Interviewer: The target is a bacterial AraC family transcriptional regulator, with this sequence: MSAQQRRHSVDVITQEESMLDAKEIISTRAKPSAVIRMTIAREMMPELFGPALEEIFDQLRTQGVISSGPAYAYHLRMDPEVFDFEAGVTVASPVTPAGRVEAGELPAHSQVARATYTGPYEGLGPAWGEFDGWVKEEGHTPEESLWEVYISGPESSTDPSTWRTDLYRPLKDS

The starting minibinder is: MSERFRILSPEELEEFKRVARGEPEFEALVEFAERYPKEFEDPRVAWGFRRLAKVVAEGLSEEKRRVLRRLVREVFRRR

Here is the predicted structure of the unmutated complex.
Amino acid sequence: MSAQQRRHSVDVITQEESMLDAKEIISTRAKPSAVIRMTIAREMMPELFGPALEEIFDQLRTQGVISSGPAYAYHLRMDPEVFDFEAGVTVASPVTPAGRVEAGELPAHSQVARATYTGPYEGLGPAWGEFDGWVKEEGHTPEESLWEVYISGPESSTDPSTWRTDLYRPLKDS
Amino acid sequence: MSERFRILSPEELEEFKRVARGEPEFEALVEFAERYPKEFEDPRVAWGFRRLAKVVAEGLSEEKRRVLRRLVREVFRRR
């Protein structure tokens, strides 16, 4: 292989084809979190989610509680008209409840499908579609809950093609 | 009142581009606002953009910092 060809291999721009990578089935442990539980009409999510995260981070700062991971949205069930979920941030120690913020947790799951989506948030819907298809092809029955973890996004890069969101779908034991 | 964020006009963007020239991180924020205006309607984007802009502003002269803060205010003004 020539030096020119090796340089082109190293210069390959990262991927444009797959919506998902790192698909696997794992267990997860409970993680202490500061959470705000919301049950809202789906169309209100754009207006309500950001303020919820701001309230959580304001409480962490005020109480001196250290975040230990990225923000997440944990949906307890999927409904055609309603999001029923917790906005959350994992923490090194429990918060004291204040305002809407409660001491909660990102729950443990004995069997969870997970994958990474890289790209703009507009693509999360199609990414979930591909992910759910893979879960069914693997012979699993999903539970009603699911969550997204916002690993990196607009706070670290102005290029939406680089943003990373981890998708998690708990599975029924079988 | 609408909760949707407005799209900056080319004239508004011209001033921000002029001031950001020579500051790669500031230029990137202006380019994002130009290329992805609808993304600001996503609260995850809105929140992340504000955080990144704050970090970038700390590395700028006071004159450029004021203009970057104005960019942030303008991208989040409601239509």

Designer: All structures and binding effects here are computed, and none has been tested by experiment.

Interviewer: In the first round, what does the binder replacement Pro43Gly do to affinity?

Designer: It raises predicted affinity greatly, and the variant becomes the parent. Pro43, in the binder's fourth helix, rests against target Pro46 and Phe49. Gly43 instead makes a backbone hydrogen bond with Pro46. Glycine has the amide hydrogen that proline lacks, and its small size probably lets the backbones approach.

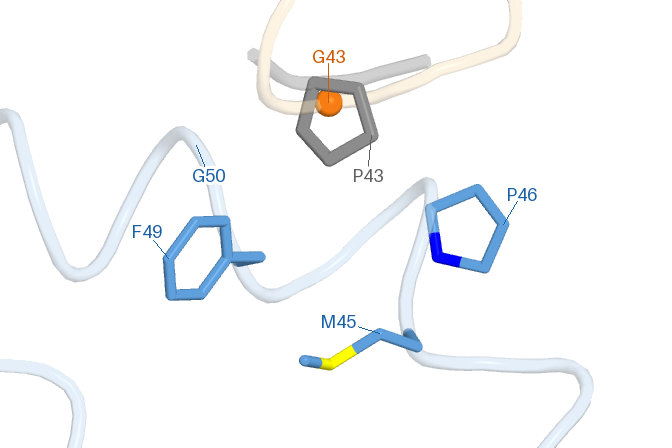
Pro43Gly, with the old side chain gray, the new residue orange, and target Met45, Pro46, Phe49 and Gly50 blue. Only one of the repeated predictions is pictured each time, with dashes for its possible hydrogen bonds; only those that persist from model to model count as bonds in the text.

Interviewer: Good or bad for binding: Glu41Val?

Designer: Very bad, by prediction, so the parent stays. Either residue in the third helix only grazes target Pro46, but binder Tyr36 loses contact with target Pro160. The harm may be indirect.

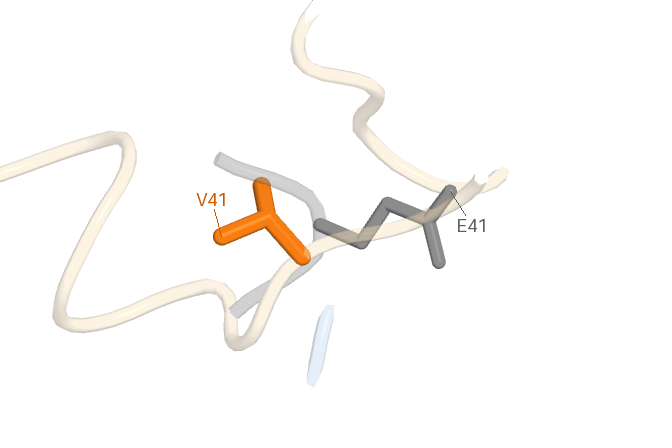
Glu41Val, with no target residue near enough to draw.

Interviewer: Is Leu52Arg worth synthesizing for tighter binding?

Designer: No, it is predicted to bind worse. Arginine keeps leucine's contact with target Glu155 and adds a hydrogen bond to the Ser156 backbone, but binder Trp47 loses touch with Glu155. An added hydrogen bond need not be a net gain.

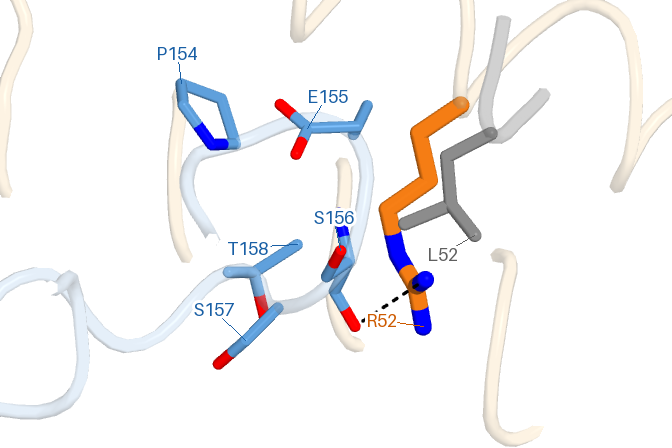
Leu52Arg beside the target loop from Pro154 to Thr158.

Interviewer: How does a variant with Glu39Gln and Ala46Arg compare with the parent?

Designer: It is predicted to bind more tightly, and both replacements carry forward. Glu39 sits near the like charge of target Glu122, whereas neutral Gln39 hydrogen-bonds to it. Ala46 has no lasting contact, but Arg46 forms a salt bridge with target Glu47 and a hydrogen bond to the target's Pro46 backbone. Binder Lys54 also pairs with target Glu54. Both replacements suit an acidic surface, though their shares cannot be separated.

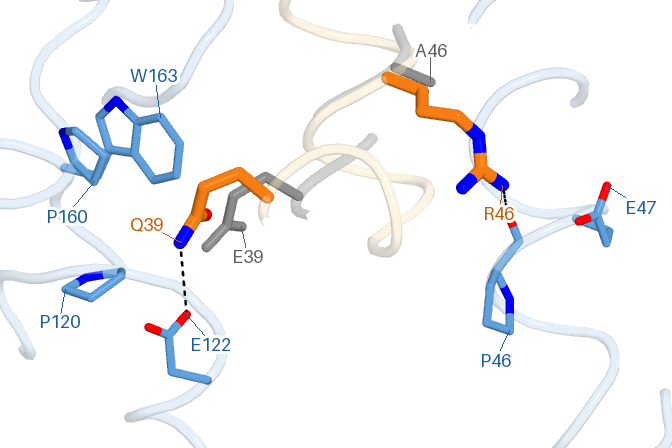
Glu39Gln and Ala46Arg with target residues including Pro46, Glu47, Glu122 and Pro160.

Interviewer: What does Ala33Val do to affinity?

Designer: It raises predicted affinity, giving a new parent. Neither residue, in the second helix, holds a target contact, so the larger side chain may adjust the binder's own packing. Binder Gln39 now reaches target Pro160, Trp47 reaches Pro51, and Arg51 pairs with Glu54. Meanwhile, binder Asp42 leaves target Tyr121, and Arg44 leaves Glu148 and Tyr150.

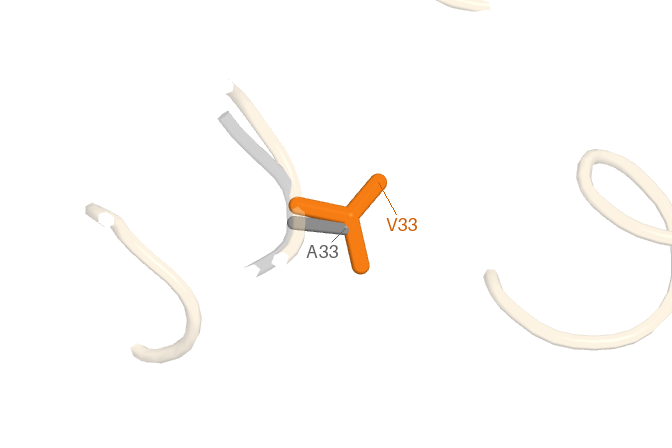
Ala33Val, with no target residue within drawing range.

Interviewer: Is Arg44Glu good or bad?

Designer: Very bad in the predictions. Arg44 lies against target Phe49 and Tyr121, and its backbone hydrogen-bonds to Pro46. Glutamate keeps none of this, and the binder moves. A shorter, negative side chain seems ill suited to aromatic rings amid acidic residues.

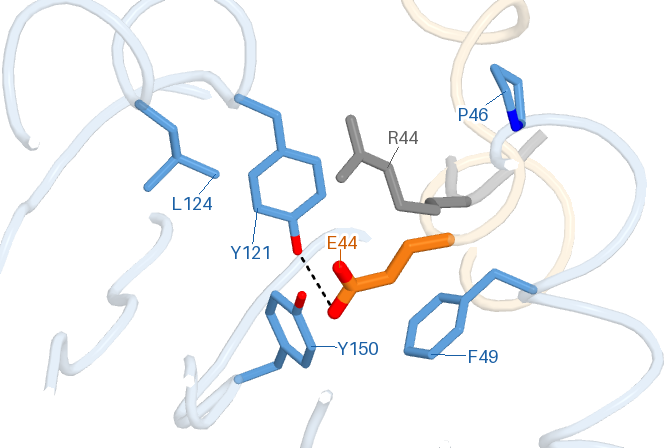
Arg44Glu with target Pro46, Phe49, Tyr121, Leu124 and Tyr150.

Interviewer: Would Gln39Ala with Gly43Pro be worth making?

Designer: No, predicted binding is far worse. Alanine gives up the hydrogen bond to target Glu122 and the contact with Pro160. Proline touches target Pro46 but loses the backbone hydrogen bond. The first round suggests proline is costly, though alanine may contribute too.

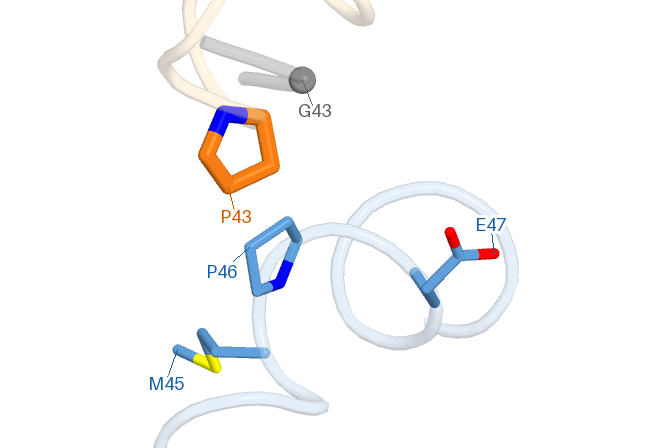
Gly43Pro with target Met45, Pro46 and Glu47.

Interviewer: How does Phe32Asn with Arg46Tyr compare with the parent?

Designer: Its modelled binding is much weaker. Phe32 covers target Thr158, Pro160 and Trp163, while asparagine reaches only Thr158, albeit with a backbone hydrogen bond. Tyr46 loses the salt bridge to target Glu47. Either the lost nonpolar cover or the lost charge could be responsible.

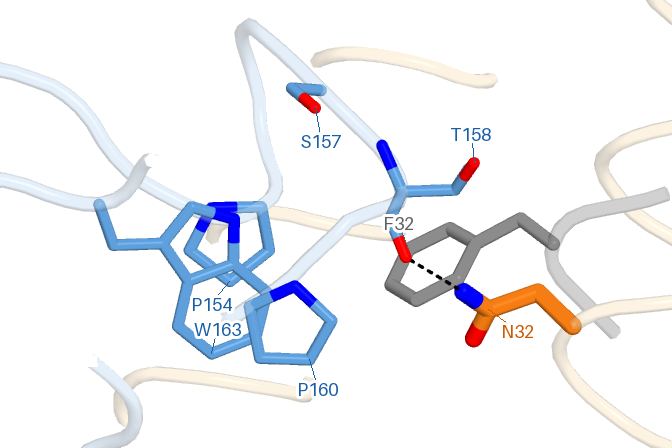
Phe32Asn with target residues including Thr158, Pro160 and Trp163.

Interviewer: What happens to affinity with Phe49Trp?

Designer: Predicted affinity drops sharply. Binder Phe49 only brushes target Pro154, yet with tryptophan the binder cannot be placed reliably. The contacts do not explain this, though the bulkier ring may disturb the fold.

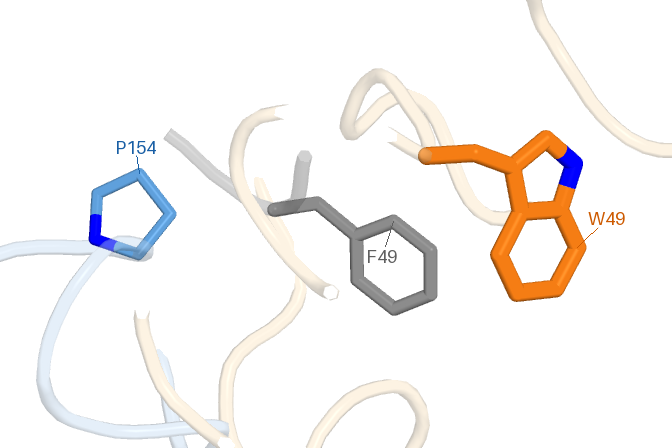
Phe49Trp laid onto the parent's pose, near target Pro154.

Interviewer: Good or bad: Arg4Val with Glu12Val?

Designer: Bad, as modelled. Arg4, in a loop near the binder's start, pairs with target Glu47, and valine cannot. Binder Arg46 loses its bridge to Glu47 too. Position 12, in the first helix, has no lasting target contact either way. Lost charge pairing is a plausible cause, but neither replacement is isolated.

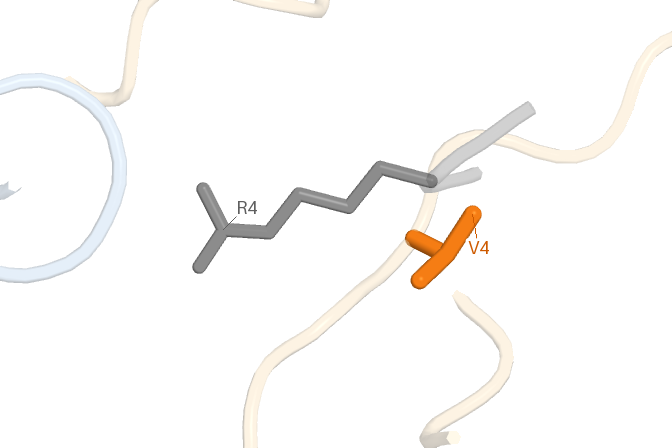
Arg4Val, with the old binder laid onto the new pose and no target residue near enough to draw.

Interviewer: Is Trp47Glu worth synthesizing?

Designer: No, it is expected to bind far worse. Trp47 lies along a target helix, over Gly50, Pro51 and Glu54. Glutamate holds no contact, and the binder shifts. It removes a broad ring and may also be repelled by the target's acids.

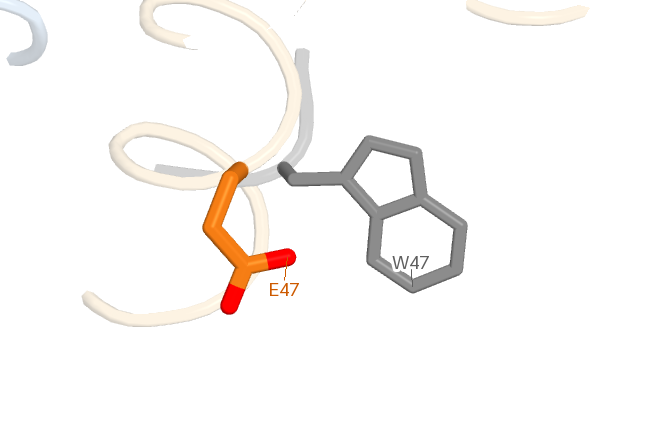
Trp47Glu, with the old binder laid onto the new pose and no target residue in range.

Interviewer: How does Gln39Asn with Trp47Leu bind, relative to the parent?

Designer: Much more weakly, by prediction. The shorter asparagine loses the hydrogen bond to target Glu122. Leucine still meets target Gly50 and Glu54 but misses Pro51, and the binder sits differently. Both keep their general chemistry, so reach and shape probably matter at one or both positions.

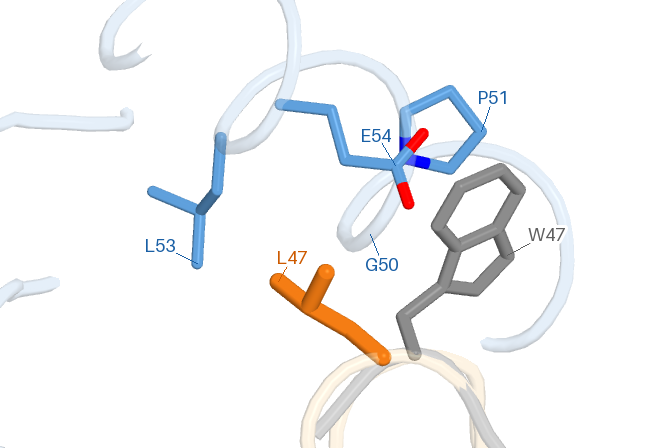
Trp47Leu with target Gly50, Pro51, Leu53 and Glu54.

Interviewer: What does Arg51Glu do to affinity?

Designer: It greatly reduces predicted affinity. Arg51 forms a salt bridge with target Glu54 and leans on Phe57 and Glu155. Glutamate loses these contacts and the binder is displaced, as one might expect from a negative charge between acidic neighbors.

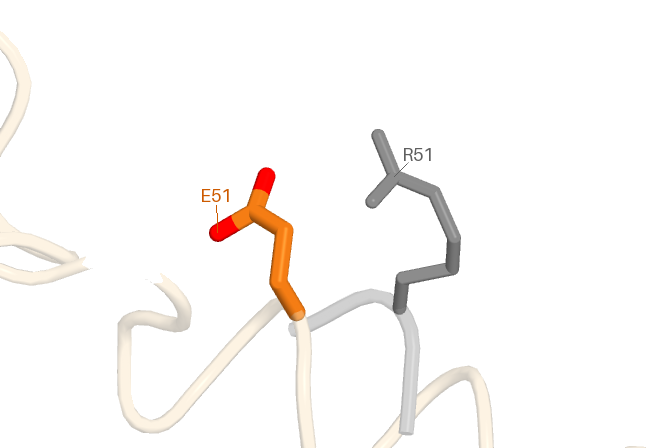
Arg51Glu, with the old binder laid onto the new pose and no target residue close enough to show.

Interviewer: Good or bad: Arg4Val with Arg46Ala?

Designer: Bad, the predictions say. Both arginines pair with target Glu47, and neither new residue holds a contact. Binder Arg50 and Arg51 also lose their bridges to target Glu54. This again suggests that positive charge helps along that helix, without showing which arginine matters more.

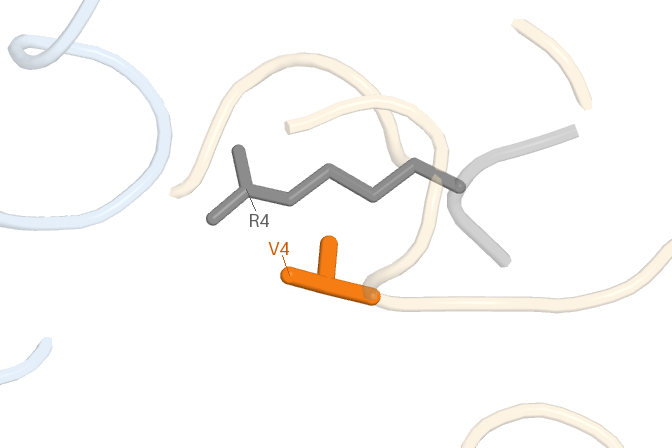
Arg4Val, with the old binder laid onto the new pose and no target residue drawn.

Interviewer: Is Ala28Arg worth making?

Designer: Probably not; predicted binding is about unchanged, and the parent stays. Both residues only skim target Thr158 from the second helix, so the added charge apparently finds no partner.

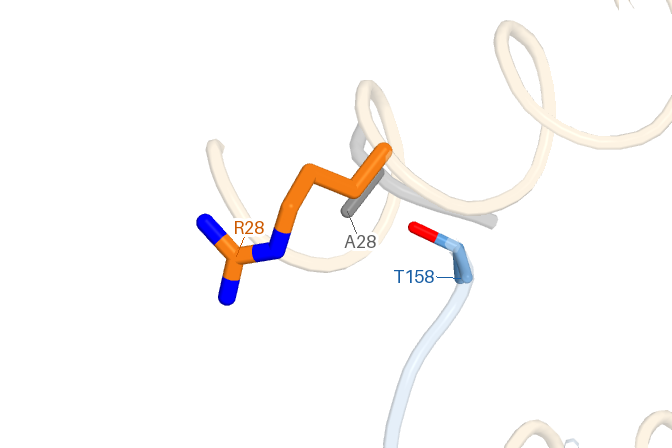
Ala28Arg near target Thr158.

Interviewer: How does Tyr36Leu with Arg44Ala compare with the parent?

Designer: It is predicted to bind far more weakly, with no dependable placement on the target. The replacements remove the ring touching target Pro160 and the long side chain against Phe49 and Tyr121. Arg44Glu already points to position 44 as sensitive, but Tyr36Leu may also hurt.

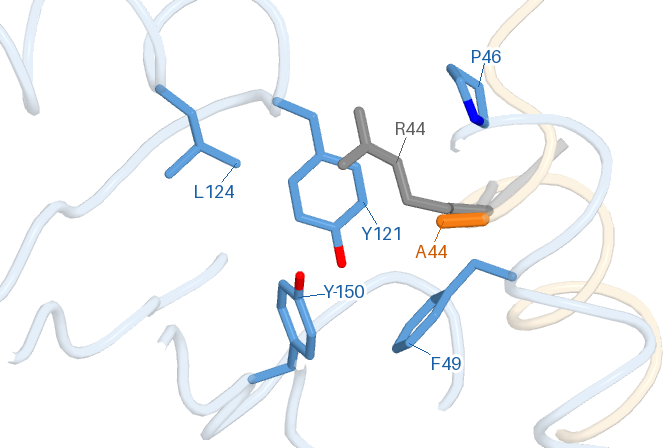
Arg44Ala laid onto the parent's pose, with target Pro46, Phe49, Tyr121, Leu124 and Tyr150.

Interviewer: Which design is best overall?

Designer: The one carrying Ala33Val, Glu39Gln, Pro43Gly and Ala46Arg, predicted to bind far better than the start, with a confidently modelled interface: MSERFRILSPEELEEFKRVARGEPEFEALVEFVERYPKQFEDGRVRWGFRRLAKVVAEGLSEEKRRVLRRLVREVFRRR

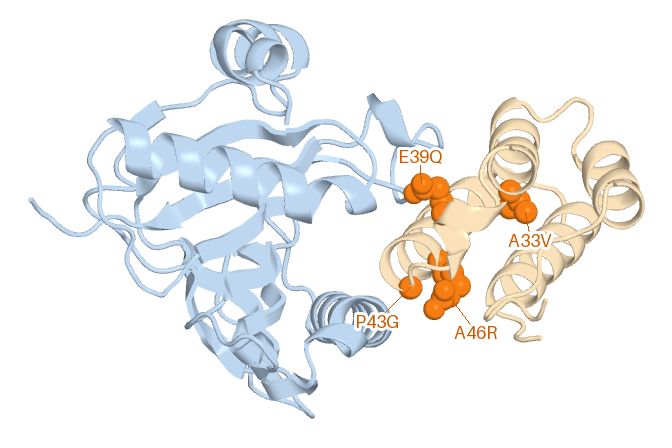
The final complex, with the target pale blue, the binder pale orange, and side chains that differ from the start as orange spheres.

Interviewer: What does this target want from a binder?

Designer: The predictions favor a positively charged fourth helix with well-fitted nonpolar contacts. Binder Gly43 allows a backbone hydrogen bond to target Pro46, Arg44 lies against Phe49 and Tyr121, and the broad Trp47 covers Gly50 and Pro51. Binder Arg4 and Arg46 pair with target Glu47, while Arg50, Arg51 and Lys54 pair with Glu54.

Around target Pro160 and Trp163, they favor keeping the binder's aromatic Phe32 and Tyr36, though neither is changed alone. Neutral Gln39 suits target Glu122, and Val33 seems to help indirectly.

They disfavor proline at binder position 43, glutamate at 44, 47 or 51, and arginine at 52. Slight contact is no guarantee that a position is free to change, since Glu41Val and Phe49Trp both greatly weaken predicted binding.